# Fitting a nanobody to the helix and loops of an FeS cluster biogenesis protein

A polar protein surface is awkward to bind. Its amides and charged groups are already well served by water, so a binder that covers them must supply replacement hydrogen bonds while finding enough nonpolar surface to rest against. The site studied here, on an FeS cluster biogenesis domain-containing protein from Polycladomyces, posed that problem across a helical stretch and neighboring loops. All structures and binding outcomes below come from a model's predictions, with no experimental measurement behind them.

Target sequence: MLELTRSAACQLHALLQEQGLNPQEVYLRFTHSGVACGGRFGFQVETSPQKKDQVIEREGLRFLVGETDRLLFREAHIDFSPSLLRGGFHIRTRGGFFGDTSSRQLFG

Starting nanobody (VHH): QVQLQESGGGLVQPGGSLRLSCAASGRTDSTIGSSWFRQAPGKEREFVATAYSYDGRTFYADSVQGRFTVSRDNAKNTVYLQMNSLKPEDTAVYYCAILVRTSPPRGRNYWGQGTQVTVSS

Residues are numbered sequentially along each chain, without an antibody numbering scheme. In the starting model, the binder's framework residues Phe37 and Phe47 lay against the target's helix, CDR2 surrounded the target's His13, and CDR3 followed the target loop around Gly20 to Val26. Each trial mutated the reference, meaning the best design so far, and was compared with it.

## Trial 1: R101Y

R101Y, in CDR3, was computed to be strongly unfavorable. The binder's Arg101 had formed a salt bridge with the target's Glu25, and the mutant could not be placed reliably on the target. Tyrosine has no positive charge, so losing that pairing was a likely cause.

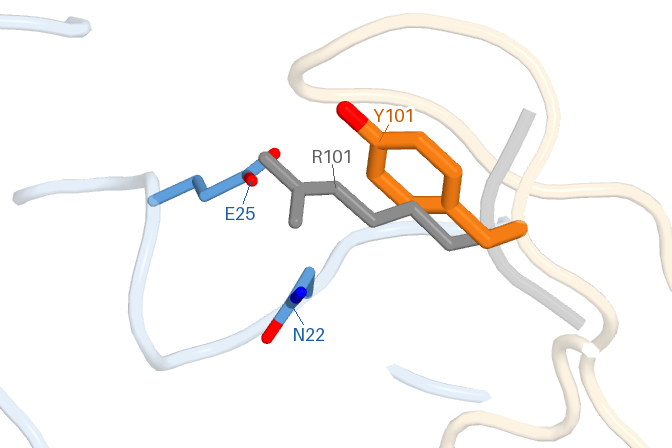
R101Y near the target's Asn22 and Glu25, with the old side chain in gray, the new one in orange and target residues in blue. Here and below, any dashes link polar atoms that lie close in one sampled model; a bond that most other predictions lack is treated as absent in the text.

## Trial 2: F59A

The CDR2 mutation F59A came out as highly unfavorable in the calculation. The binder's Phe59 had rested against the target's His13 and Glu59, and with alanine no dependable complex emerged. A methyl group probably could not cover the surface that the ring had spanned.

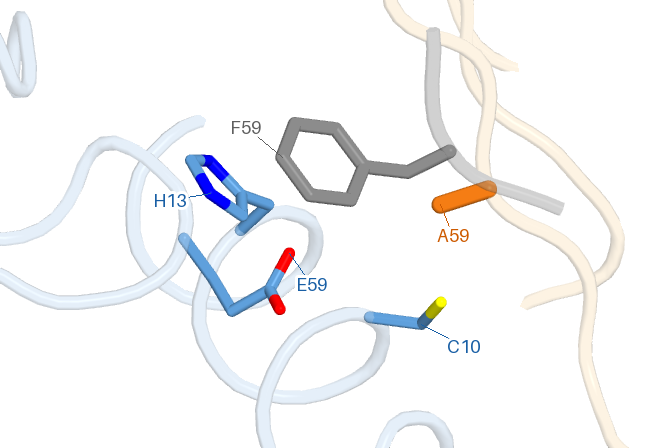
F59A beside the target's Cys10, His13 and Glu59.

## Trial 3: I32F

In CDR1, I32F was computed to be unfavorable. The binder's Ile32 had leaned on the target's Asn22. Phenylalanine kept that contact and reached the target's Leu21, but the binder's Pro105 lost touch with the target's Glu25. The larger ring may have disturbed the seating of CDR3.

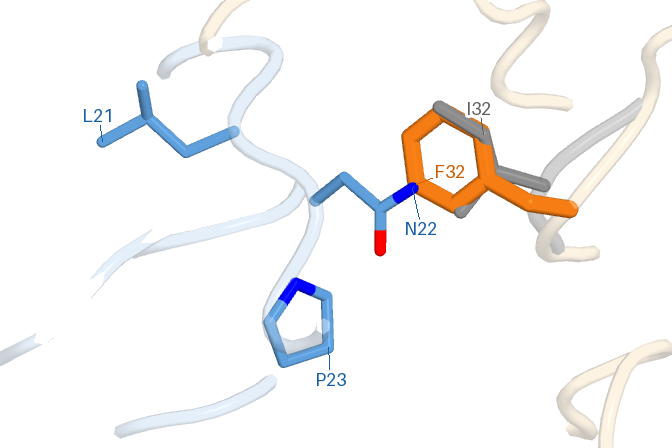
I32F with the target's Leu21, Asn22 and Pro23.

## Trial 4: L99S

The computed effect of L99S, in CDR3, was very unfavorable. The binder's Leu99 had covered the target's Gly20, whereas the serine mutant had no well-defined binding mode. Glycine leaves its backbone exposed, and a small polar side chain was presumably a poor cover for it.

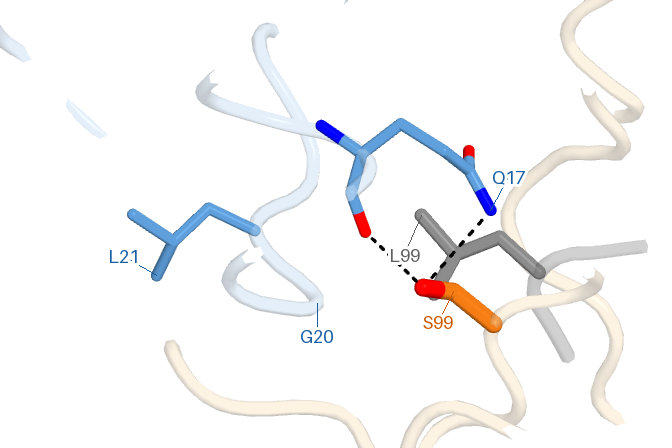
L99S near the target's Gln17, Gly20 and Leu21.

## Trial 5: S34Y, Y52N and P105Y

Together, S34Y in CDR1, Y52N in CDR2 and P105Y in CDR3 were computed to be unfavorable. The binder's Tyr52 had hydrogen-bonded to the target's His13 and lain against both it and Pro23, while asparagine only grazed His13. Tyr34 just reached the target's Gln17, and Tyr105 preserved proline's contacts, including the backbone hydrogen bond to the target's Asn22.

A new salt bridge from the binder's Arg57 to the target's Glu59 did not rescue the design. Position 52 lost the most, though this trial could not isolate its effect.

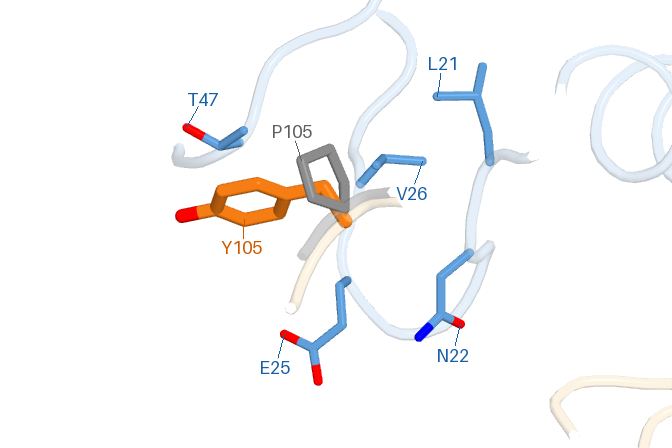
P105Y among the target's Leu21, Asn22, Glu25, Val26 and Thr47.

## Trial 6: G33S, L99G and P104G

Combining G33S in CDR1 with L99G and P104G in CDR3 was computed to be markedly unfavorable. The binder's Leu99 and Pro104 had touched the target's Gly20 and Glu25, respectively, and Gly33 had skimmed its Gln17. No trustworthy complex was found. The glycines removed contact surface and may have loosened CDR3, but no single mutation could be blamed.

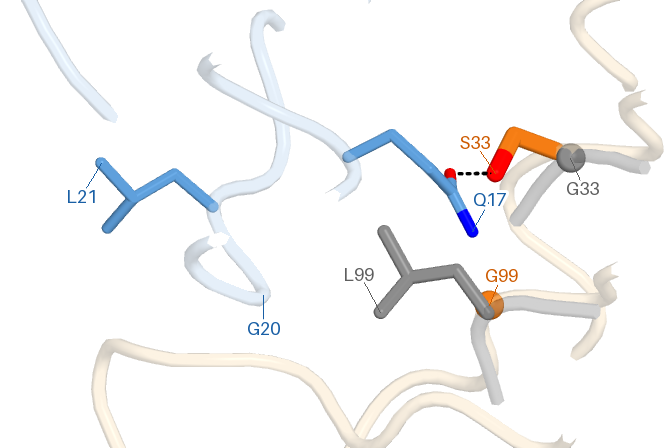
L99G and G33S near the target's Gln17, Gly20 and Leu21.

## Trial 7: S34G, Y54F and R101K

The set of S34G, Y54F and R101K was computed to be roughly neutral. On the binder, Lys101 kept the salt bridge to the target's Glu25, CDR2's Phe54 lay against the target's Pro23 and Gln24 as tyrosine had, and position 34 still made no lasting contact. The binder's Asp62 also gained a hydrogen bond to the target's Ser7.

Alongside trial 1, this suggested that positive charge mattered more at position 101 than arginine's particular shape. The starting design remained the reference.

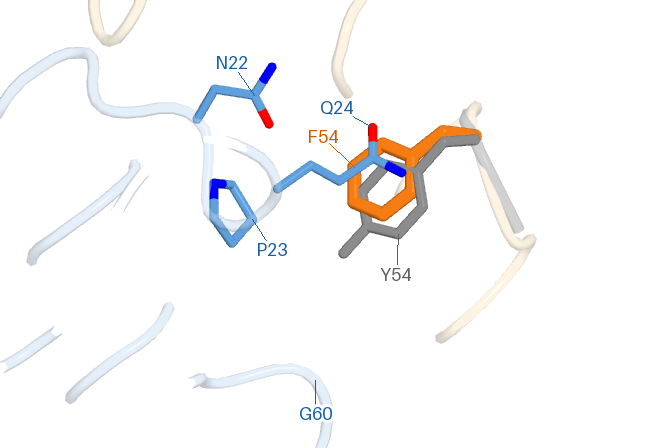
Y54F with the target's Asn22, Pro23, Gln24 and Gly60.

## Trial 8: F59Y

F59Y was computed to be favorable. The binder's ring still rested on the target's His13 and Glu59, and tyrosine added hydrogen bonds to His13 and the Glu59 backbone. A hydroxyl can both donate and accept, which plausibly satisfied polar groups at the ring's edge. The Asp62 bond to the target's Ser7 appeared again, although it had accompanied no gain in trial 7. This design became the reference.

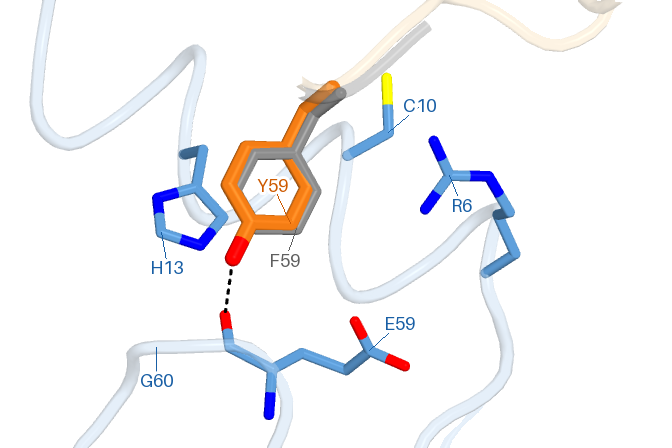
F59Y among the target's Arg6, Cys10, His13, Glu59 and Gly60.

## Trial 9: Y52L

The calculation rated Y52L unfavorable. Leucine stayed against the target's His13 but lost tyrosine's hydrogen bond to it and the contact with the target's Pro23. Gains elsewhere, including the salt bridge from the binder's Arg57 to the target's Glu59, did not compensate. Nonpolar bulk alone seemed insufficient here.

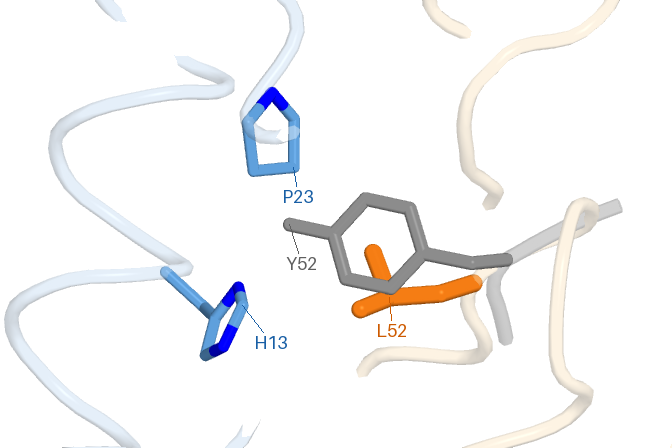
Y52L beside the target's His13 and Pro23.

## Trial 10: Y52F

Y52F was computed to be severely unfavorable. Removing only the hydroxyl left the binder without a reliable placement, which pointed to the importance of the hydrogen bond to the target's His13. Leucine also lacked that group, however, and the contacts did not explain why phenylalanine fared worse.

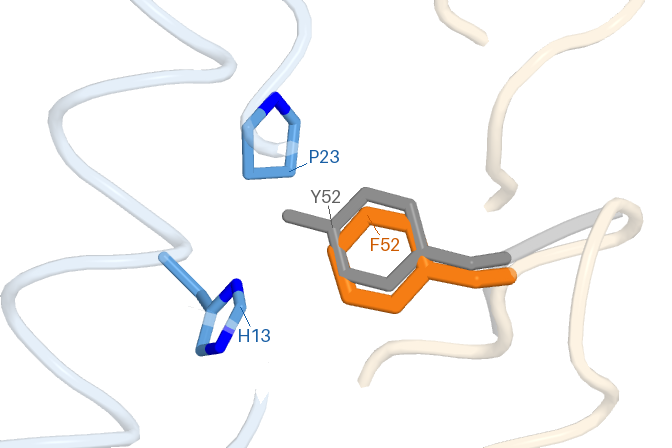
Y52F beside the target's His13 and Pro23.

## Trial 11: I32H

For I32H, the computed result was strongly unfavorable. Histidine kept isoleucine's contact with the target's Asn22 and added a hydrogen bond to it. However, the binder's Pro105 lost its backbone bond to that same residue, Pro104 left the target's Glu25, and Asp62 lost its bond to the target's Ser7. As with phenylalanine, a ring at position 32 appeared to gain locally at the expense of CDR3.

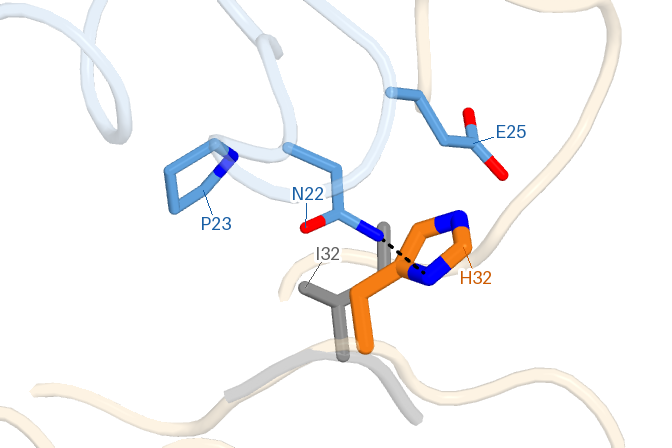
I32H near the target's Asn22, Pro23 and Glu25.

## Trial 12: Y52S, I98L and R106K

Y52S, joined by I98L and R106K in CDR3, was computed to be very unfavorable. The binder's Arg106 had hydrogen-bonded to the backbone of the target's Gln19, and Ile98 had brushed its Gln17. The mutant's placement was uncertain. Losing Tyr52 could have been enough, given the earlier trials, but the other mutations were not tested separately.

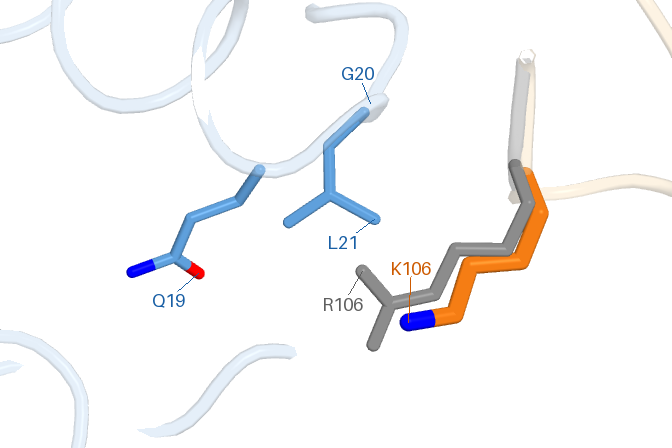
R106K with the target's Gln19, Gly20 and Leu21.

## Trial 13: I32L, Y59F and N109A

A large unfavorable effect was computed for I32L, Y59F and N109A together, and no credible complex resulted. Y59F removed the hydroxyl gained in trial 8, N109A removed a CDR3 amide that bonded to the backbone of the target's Gln17, and I32L reshaped the side chain beside the target's Asn22. Since the starting design had tolerated Phe59, that reversal alone seemed unlikely to explain everything.

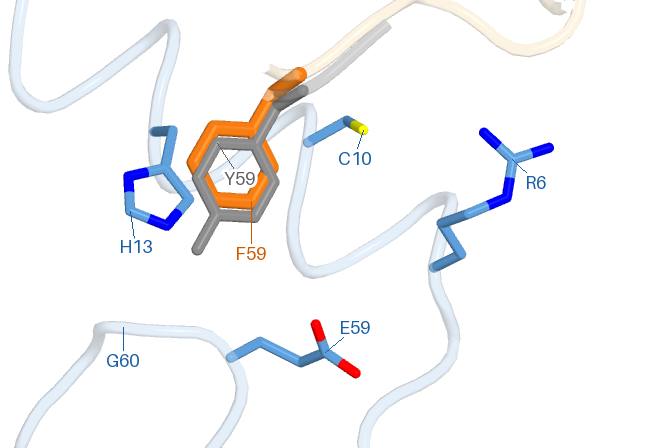
Y59F among the target's Arg6, Cys10, His13, Glu59 and Gly60.

## Trial 14: Y54R, L99F and R101Y

The combination of Y54R, L99F and R101Y was computed to be highly unfavorable. It replaced the binder side chains facing the target's Gln24, Gly20 and Glu25, respectively, and yielded no reliable structure. R101Y had been similarly damaging alone, so the result said little about its companions.

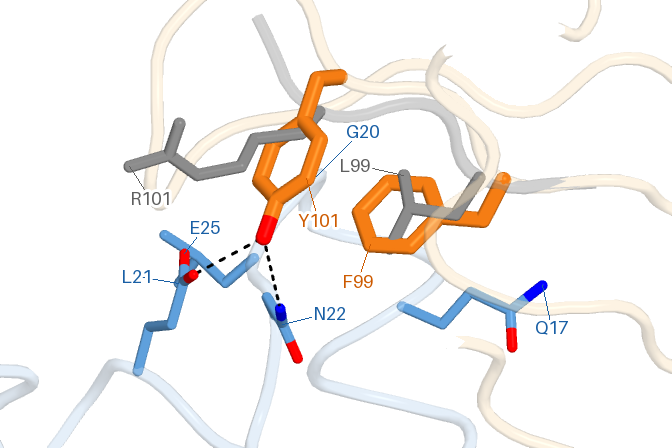
L99F and R101Y along the target's Gln17, Gly20, Leu21, Asn22 and Glu25.

## Trial 15: Y52N

On its own, Y52N was computed to be unfavorable. As in trial 5, asparagine made only a glancing contact with the target's His13, giving up the hydrogen bond and the contact with the target's Pro23. Neighboring binder residues picked up contacts, including Tyr54 with Pro23, without making up the loss. A short polar group apparently could not replace a hydroxyl held out on a ring.

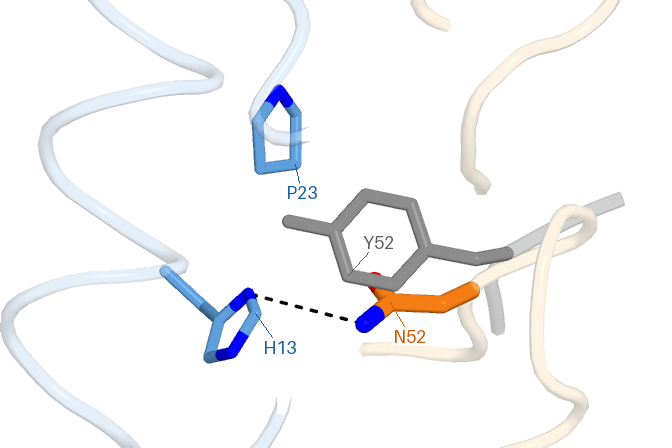
Y52N beside the target's His13 and Pro23.

## Trial 16: L99F

Tested alone, L99F came out as favorable in the calculation. Where leucine had covered the target's Gly20, phenylalanine also extended over its Gln17 and Leu21. A broad, flat ring plausibly suited the exposed backbone there, consistent with the poor result for serine. The mutation was carried into the reference, showing how a useful change had been hidden in trial 14.

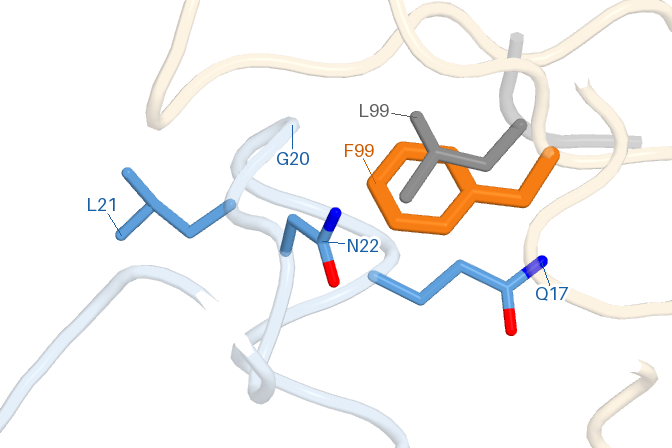
L99F with the target's Gln17, Gly20, Leu21 and Asn22.

## Trial 17: G33S, Y54H and A97V

G33S, Y54H and the CDR3 mutation A97V were jointly computed to be favorable. The binder's His54 kept tyrosine's contact with the target's Gln24 and added a hydrogen bond to it, while Ser33 and Val97 only brushed the target's Gln17. The new bond offered a possible explanation, but no mutation was isolated. All three entered the reference.

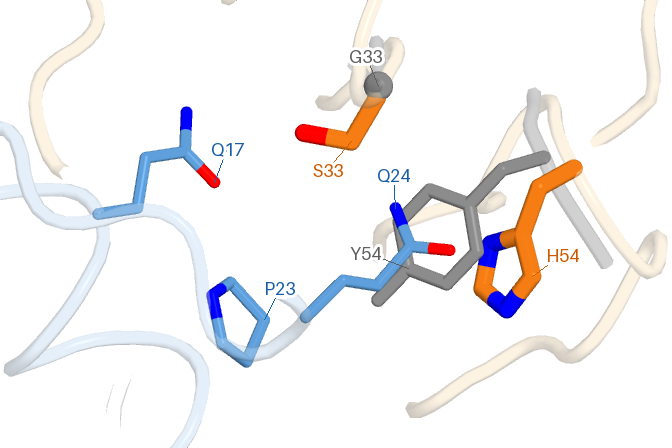
Y54H and G33S with the target's Gln17, Pro23 and Gln24.

## Trial 18: V97L

V97L was computed to be sharply unfavorable. Leucine pressed more fully against the target's Gln17, and the binder's Ser33 gained a hydrogen bond to that residue. In exchange, the binder's Asn109 lost a hydrogen bond to Gln17, and its Phe37 lost contact with the target's Glu18. The longer side chain probably crowded an already occupied region.

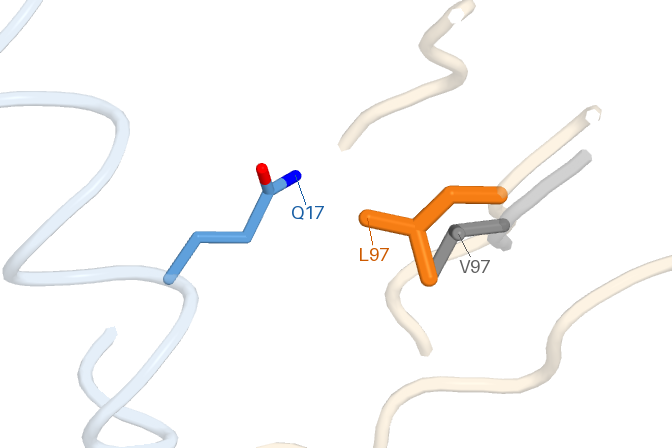
V97L beside the target's Gln17.

## The resulting design

The best design was that of trial 17, carrying G33S, Y54H, F59Y, A97V and L99F. Its predicted binding was far more favorable than that of the start, and its interface was modelled with confidence.

Final nanobody: QVQLQESGGGLVQPGGSLRLSCAASGRTDSTISSSWFRQAPGKEREFVATAYSHDGRTYYADSVQGRFTVSRDNAKNTVYLQMNSLKPEDTAVYYCVIFVRTSPPRGRNYWGQGTQVTVSS

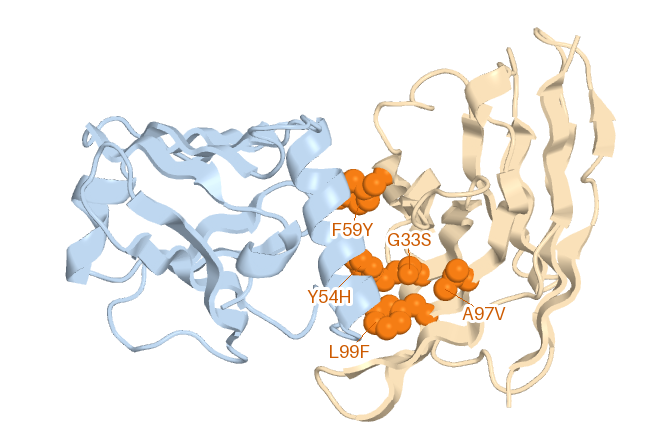
The whole final complex, with the target in pale blue, the binder in pale orange and side chains that differ from the start as orange spheres.

## What this target wants from a binder

The predictions favor tyrosines at binder positions 52 and 59, supplying both rings and hydrogen bonds around the target's His13. They favor a broad hydrophobic side chain such as Phe99 over the target's Gly20, and a positive charge at 101 opposite its Glu25. His54 suits the target's Gln24, though its support comes only from a combination.

The modelled interface also rests on backbone bonds from the binder's Pro105 and Gly107 to the target loop, hydrogen bonds from Ser35 and Asn109 to the target's Gln17, and framework contacts from Phe37 and Phe47 to the helix.

The predictions argue against replacing Tyr52, shrinking positions 59 or 99, removing the charge at 101, placing a ring at 32, or enlarging position 97 to leucine. At 32 and 97, they favor compact side chains that leave neighboring contacts intact.